The target is a DUF2188 domain-containing protein from Pseudonocardiaceae.

Target sequence: MRGDVETYFEGGRWKNKVEGNDLASSSHLTKDDARTNGREMAIAHAVDHIVRDRDGTISEHEVYPRGRDPHTLPR

Starting minibinder sequence: DDDNFVFIFQKTKKGKIYKFSISKDKKTLQIKQGDNIVWIPLSAVKTISNFLGYFGFTPKEIKDILIEIKKNL

The predicted pose of the binder on its target:
């Protein structure tokens, strides 16, 4: 099981959570700040970064480390 | 939230104030900057260092920050 990072909206704030954890790993007022923080977490741990819109729909999905997947060349 | 965390020190980098707090059970580090909050297990020293580097702290500053955190455990 991967510890992928999920950026999502809950309780009036944008949050990041590592898969498998019960609690959020970060909390922000804006989606942009949460996305940036979640991306850095995902890069640091070499896991996926998934971003959900307010309705729960996945709107972004980045795989780390970059470069080995033919479907992600070049970005 | 703040009720479970005890403030230990702050640092300024590139005009931003980073406030460091430790949970009462001494397992979790909290870093606040403006409206942004990060929670990192204190056991995850590499993760703490990586976030500090992302915030712009130099390797020497990171070493000093880690020492100061340890003094409060």
């Amino acid at each position: 099981m991967r510890g992928d990072v999920e950026t999502y909206f809950e309780g009036g704030r944008w949050k990041n959570k590592v898969e498998g954890n019960d609690l959020a790993s970060s909390s922000h007022l804006t989606k942009d700040d949460a996305r940036t923080n979640g991306r850095e977490m995902a890069i640091a741990h070499a896991v996926d970064h998934i971003v959900r819109d307010r309705d729960g729909t996945i709107s972004e999905h980045e795989v780390y480390p970059r470069g080995r997947d033919p479907h992600t060349l070049p970005r | 939230d703040d009720d479970n965390f005890v403030f230990i020190f702050q640092k300024t980098k590139k005009g931003k104030i980073y406030k460091f707090s430790i949970s009462k059970d001494k397992k979790t580090l909290q870093i606040k900057q403006g409206d942004n909050i990060v929670w990192i297990p204190l056991s995850a020293v590499k993760t703490i260092s990586n976030f500090l580097g992302y915030f712009g702290f130099t390797p020497k500053e990171i070493k000093d920050i880690l020492i100061e955190i340890k003094k409060n455990l």

All the structures and binding effects described here are computed, and nothing has been measured.

The first candidate carries D35E, in a binder loop, and the edit is predicted to strengthen binding. D35 makes a backbone hydrogen bond to target R13 and rests against target L29. Glutamate keeps both and adds a salt bridge with R13, probably because its extra methylene brings the carboxylate within reach of the arginine. This candidate becomes the reference, the best design so far, on which the next edit is made.

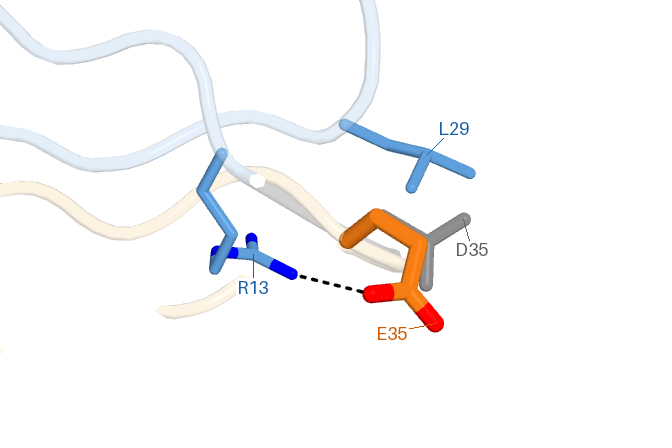
D35E near target R13 and L29, with the old side chain in gray, the new one in orange and the target's residues in blue. Here and below, any dashes link polar atoms that lie close in one sampled model; some don't hold up in repeat predictions, and the text doesn't count them.

With W39T, in strand 4 of the binder, predicted affinity falls. The tryptophan lies across target A24, S25, S26 and S27, and its backbone hydrogen-bonds to that of S25. With threonine, the binder has no reliable placement on the target. Threonine suits a strand well, so the likelier problem is the loss of the broad indole surface. W39 stays.

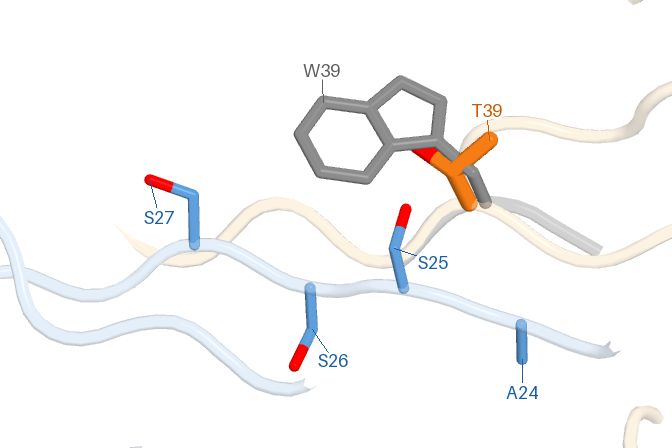
W39T beside target A24, S25, S26 and S27.

T47D, in the binder's first helix, is expected to help. In the reference, T47 only grazes H45 on the target's helix, whereas aspartate forms a hydrogen bond with it. A carboxylate is a good acceptor for an imidazole NH, which plausibly accounts for the gain. D47 joins E35 in the reference.

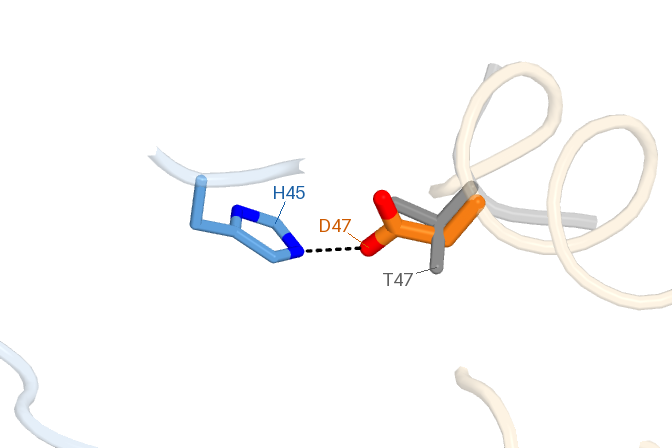
T47D next to target H45.

Back in the binder loop, E35W is strongly disfavored by the calculation. Tryptophan leans against target R13 and L29, but the salt bridge and the backbone hydrogen bond to R13 are gone, and binder N36 also loses its contact with target D33. Aromatic bulk appears to be a poor substitute for polar pairing with this arginine, and E35 is kept.

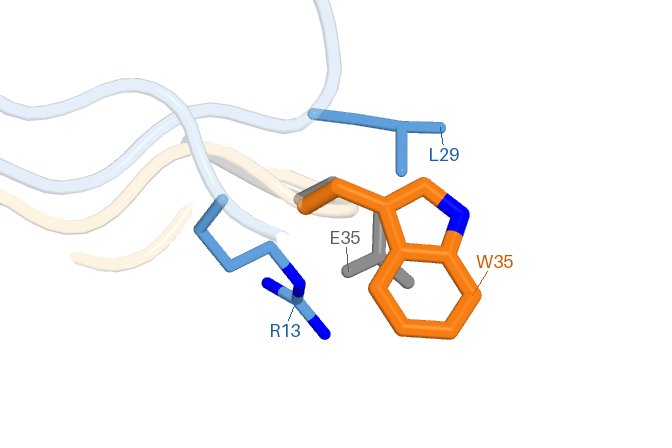
E35W with target R13 and L29.

The next candidate, W39I, has a much lower predicted affinity than the reference. Where tryptophan pairs with the backbone of target S25 and covers S25 through S27, isoleucine yields no trustworthy model of the complex. Being hydrophobic and comfortable in a strand does not seem to be enough at this position.

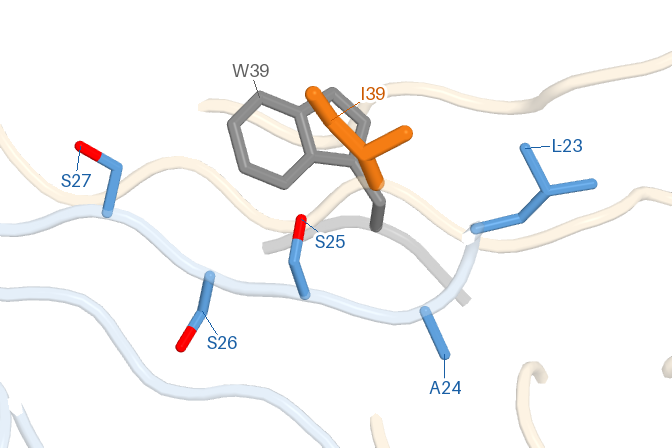
W39I alongside target L23, A24, S25, S26 and S27.

W39L is predicted to weaken binding sharply. Leucine branches one carbon farther from the backbone than threonine or isoleucine, yet it too leaves the binder without a dependable position against the target strand. That argues against beta-branching as the sole trouble with the earlier replacements.

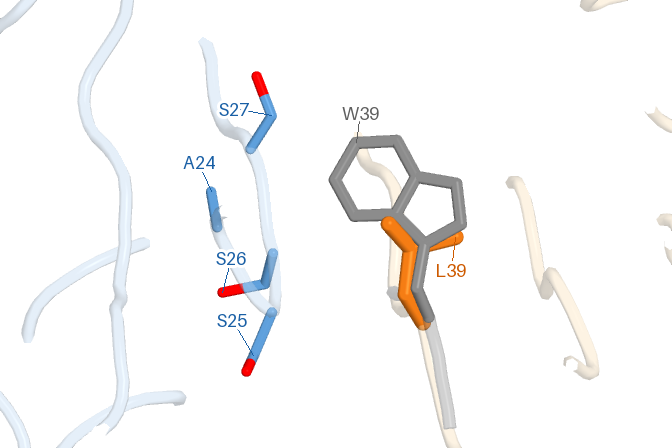
W39L, laid onto the earlier design's pose, with target A24, S25, S26 and S27.

With W39V, predicted affinity drops steeply. Valine is too short to span the stretch from target S25 to S27 as the indole does, and again no convincing complex emerges. Every replacement so far removes a large, flat ring, which may be what lets the binder lie snugly over these small target side chains. The reference retains W39.

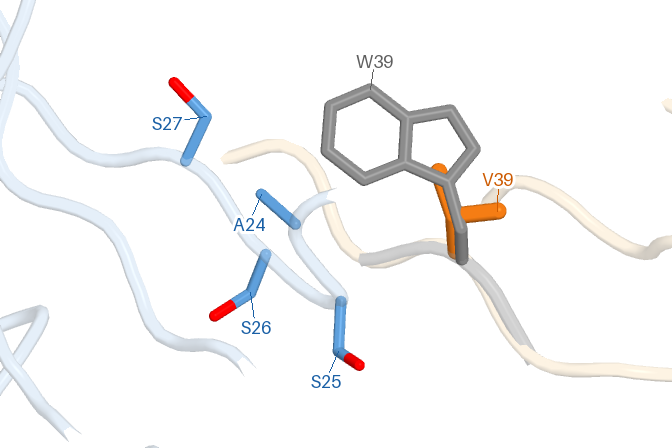
W39V, superimposed on the earlier design's pose, with target A24, S25, S26 and S27.

I37N, also in the binder's strand 4, is expected to hurt. Isoleucine and asparagine both make the main-chain hydrogen bond with target S27, and the candidate even gains contacts, between binder D47 and target H45 and between binder F51 and target N37. The contacts therefore do not explain the result. Asparagine's lower preference for strands is one possible cause, and I37 remains.

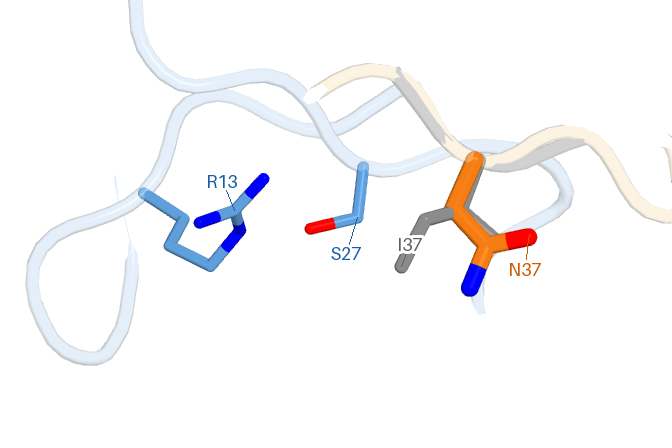
I37N in the binder, shown with target R13 and S27.

The calculation heavily disfavors N36Q, one position earlier in the same strand. In the reference, N36 hydrogen-bonds to target H28 and sits against target D33. Glutamine offers the same amide on a longer arm, yet the binder can no longer be placed with confidence. This suggests that the site is sensitive to the exact reach of the side chain, and the edit is dropped.

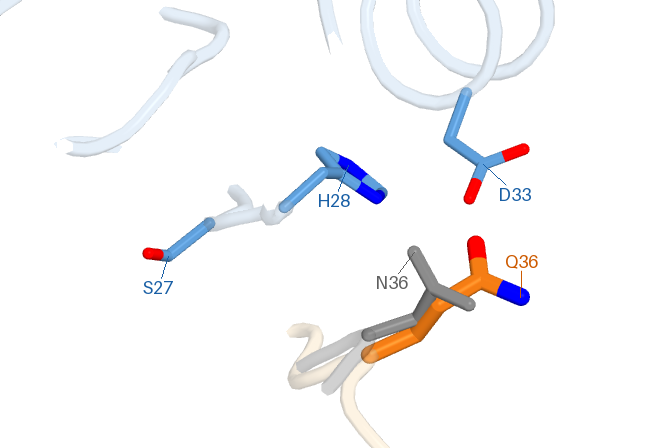
N36Q near target S27, H28 and D33.

For N36L, predicted affinity is far lower. Leucine is close to asparagine in size and branching, but its side chain cannot hydrogen-bond to target H28, and the modelled complex is again uncertain. Taken with the glutamine result, this points to a need for both short length and polarity, so N36 is retained.

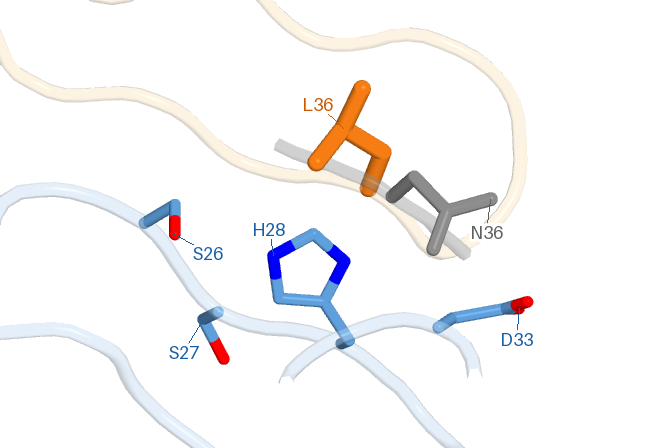
N36L among target S26, S27, H28 and D33.

Y54V, in the binder's first helix, leaves predicted affinity essentially unchanged. Tyrosine lies against T36 and E40 on the target's helix, while valine touches only E40. The ring and its contact with T36 thus seem to contribute little. With nothing gained, the reference keeps Y54.

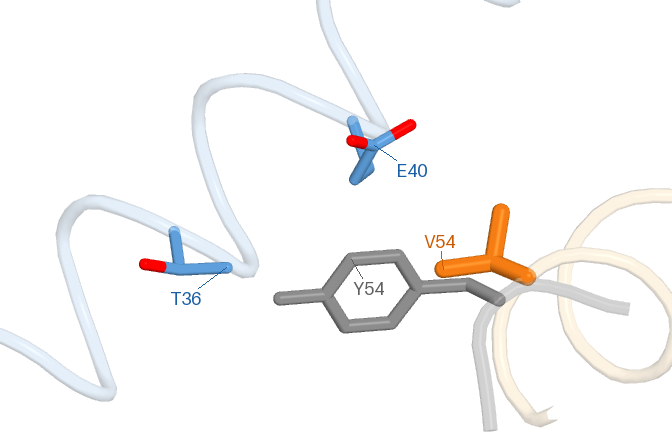
Y54V opposite target T36 and E40.

In strand 4 again, I37S is predicted to weaken binding. The backbone hydrogen bond with target S27 survives, though neighboring binder N36 loses touch with target D33. Serine, like asparagine, is polar and less inclined to form a strand than isoleucine. I37 may therefore serve by holding the binder's strand in shape, and it stays.

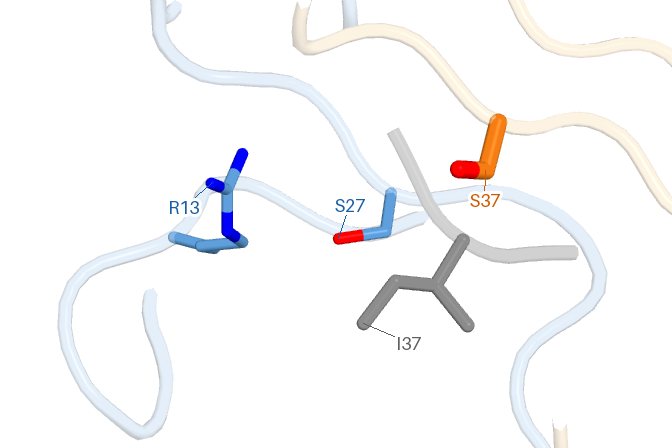
I37S with target R13 and S27.

Predicted affinity falls with D47S in the binder's first helix. The aspartate's hydrogen bond to target H45 gives way to a marginal contact. Serine can form hydrogen bonds, but it is shorter and uncharged, and presumably cannot engage the histidine as well from here. The reference is unchanged.

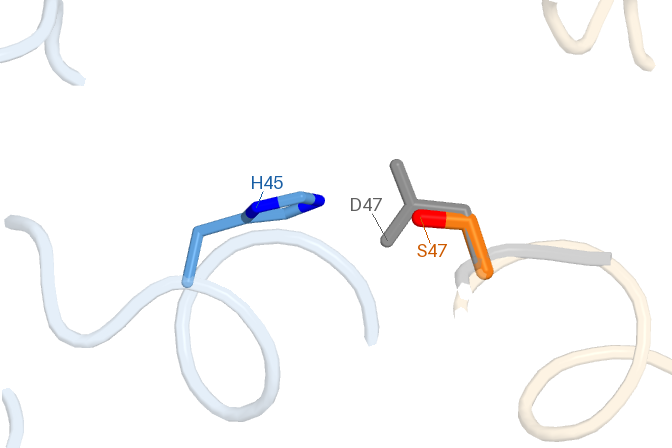
D47S beside target H45.

V38Y, in the binder's strand 4, is favored by the calculation. Valine only brushes target S25, S26 and N37, whereas tyrosine settles against S26 and H28 on the target's strand and N37 on its helix. Binder N36 also gains close contact with target H28 while losing that with D33. The larger ring appears to fill space between the target's strand and helix that valine leaves open. Y38 is carried forward with E35 and D47.

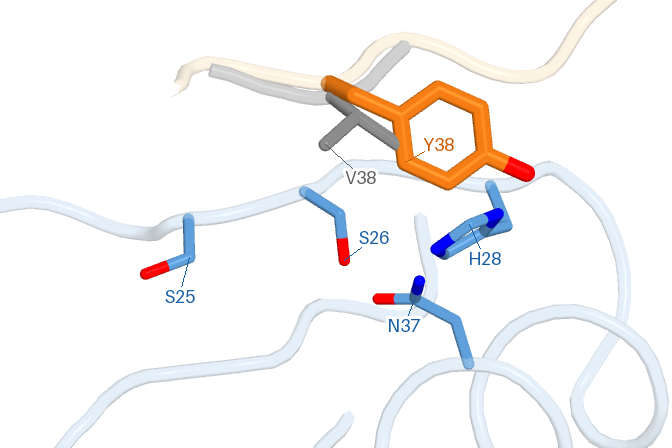
V38Y among target S25, S26, H28 and N37.

W39L, now made on the reference that contains Y38, is expected to hurt badly. This time the complex is well enough defined to read. Leucine preserves the backbone hydrogen bond with target S25 but loses the tryptophan's packing across A24 through S27. Because the strand pairing survives, this is more direct evidence that the indole's coverage matters in its own right. W39 is kept.

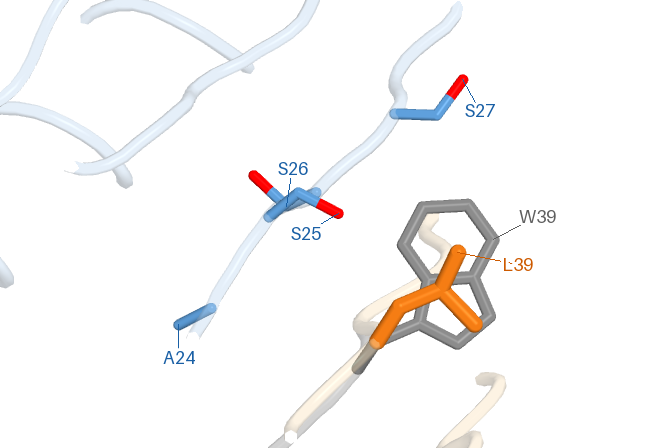
W39L against target A24, S25, S26 and S27.

The candidate with D47M has a lower predicted affinity. Methionine reaches target H45 and lies against it, but gives up the hydrogen bond that aspartate makes. Since both serine and methionine lose that bond and fall behind, the polar interaction seems to be worth more than simple contact with the histidine. D47 stays in place.

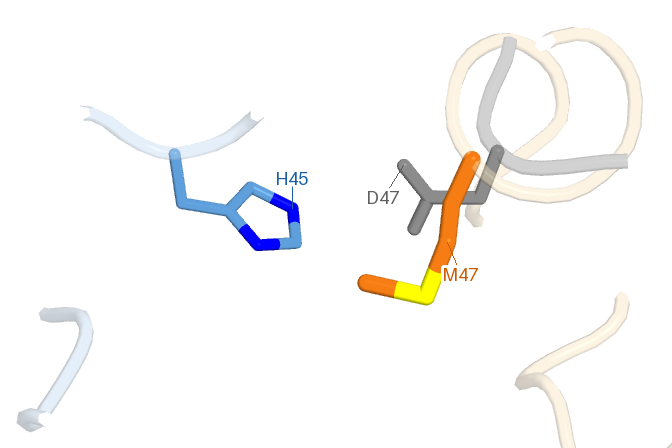
D47M near target H45.

With F55Q, in the binder's first helix, predicted affinity rises. Phenylalanine has no consistent contact with the target, and glutamine only skims target E40, while binder N36 regains its contact with target D33. These small changes do not clearly explain the gain, although a polar amide may suit the neighborhood of a glutamate better than a hydrophobic ring does. Q55 enters the reference.

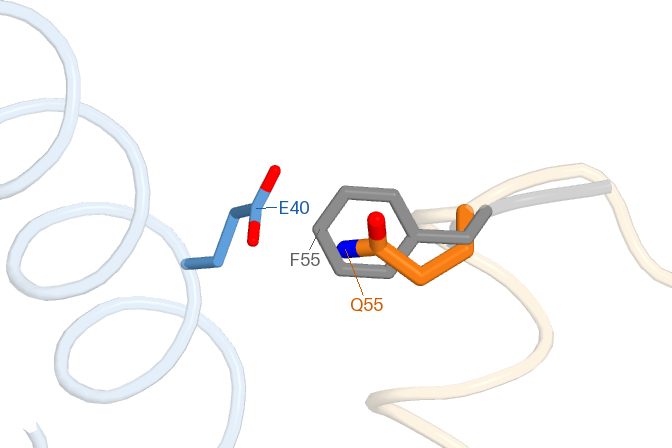
F55Q with target E40.

I37P, in the binder's strand 4, is predicted to weaken binding severely. Isoleucine pairs with target S27 through its main chain, and with proline the calculation finds no credible docking arrangement. Proline lacks a backbone NH and restricts the chain's geometry, so it probably disrupts the strand pairing that asparagine and serine leave intact. The edit is not kept.

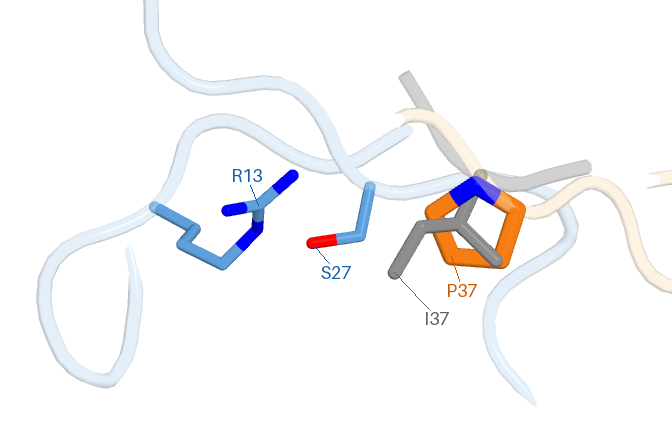
I37P near target R13 and S27.

The best design overall combines D35E, V38Y, T47D and F55Q. Its predicted affinity is far higher than that of the starting minibinder, and its interface is modelled with confidence.

Final sequence: DDDNFVFIFQKTKKGKIYKFSISKDKKTLQIKQGENIYWIPLSAVKDISNFLGYQGFTPKEIKDILIEIKKNL

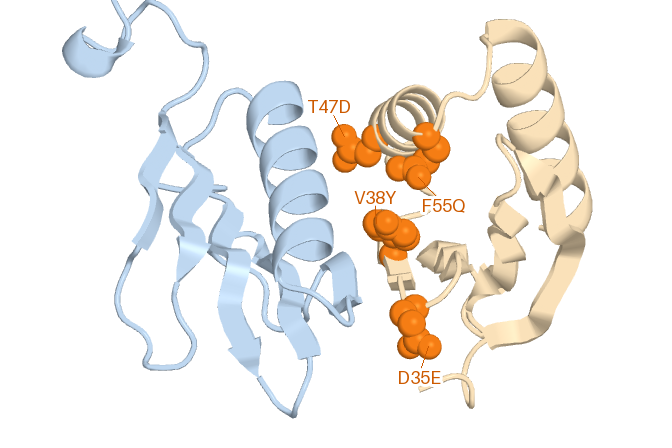
The whole final complex, with the target in pale blue, the binder in pale orange and the side chains that differ from the start as orange spheres.

Against this target, the predictions favor a binder strand that pairs with the backbone of target S25 and S27, here through binder positions 39 and 37. Along that strand they prefer tryptophan at 39 to cover target A24 through S27, and tyrosine at 38 to reach target S26, H28 and N37. Binder position 37 does best with isoleucine, probably for its strand preference, and position 36 with the short amide of asparagine facing target H28.

Around the strand, the predictions favor acidic side chains that can reach their partners: glutamate at binder position 35 for a salt bridge with target R13, and aspartate at 47 for a hydrogen bond with target H45. Near target E40, binder position 54 accepts valine about as well as tyrosine, and glutamine is preferred to phenylalanine at 55 for reasons that remain unclear.

The largest predicted losses come from replacing binder W39 with a smaller aliphatic residue, lengthening N36 or making it nonpolar, putting proline at 37, and trading E35 for tryptophan. Threonine at 39, small polar residues at 37, and serine or methionine at 47 are also disfavored.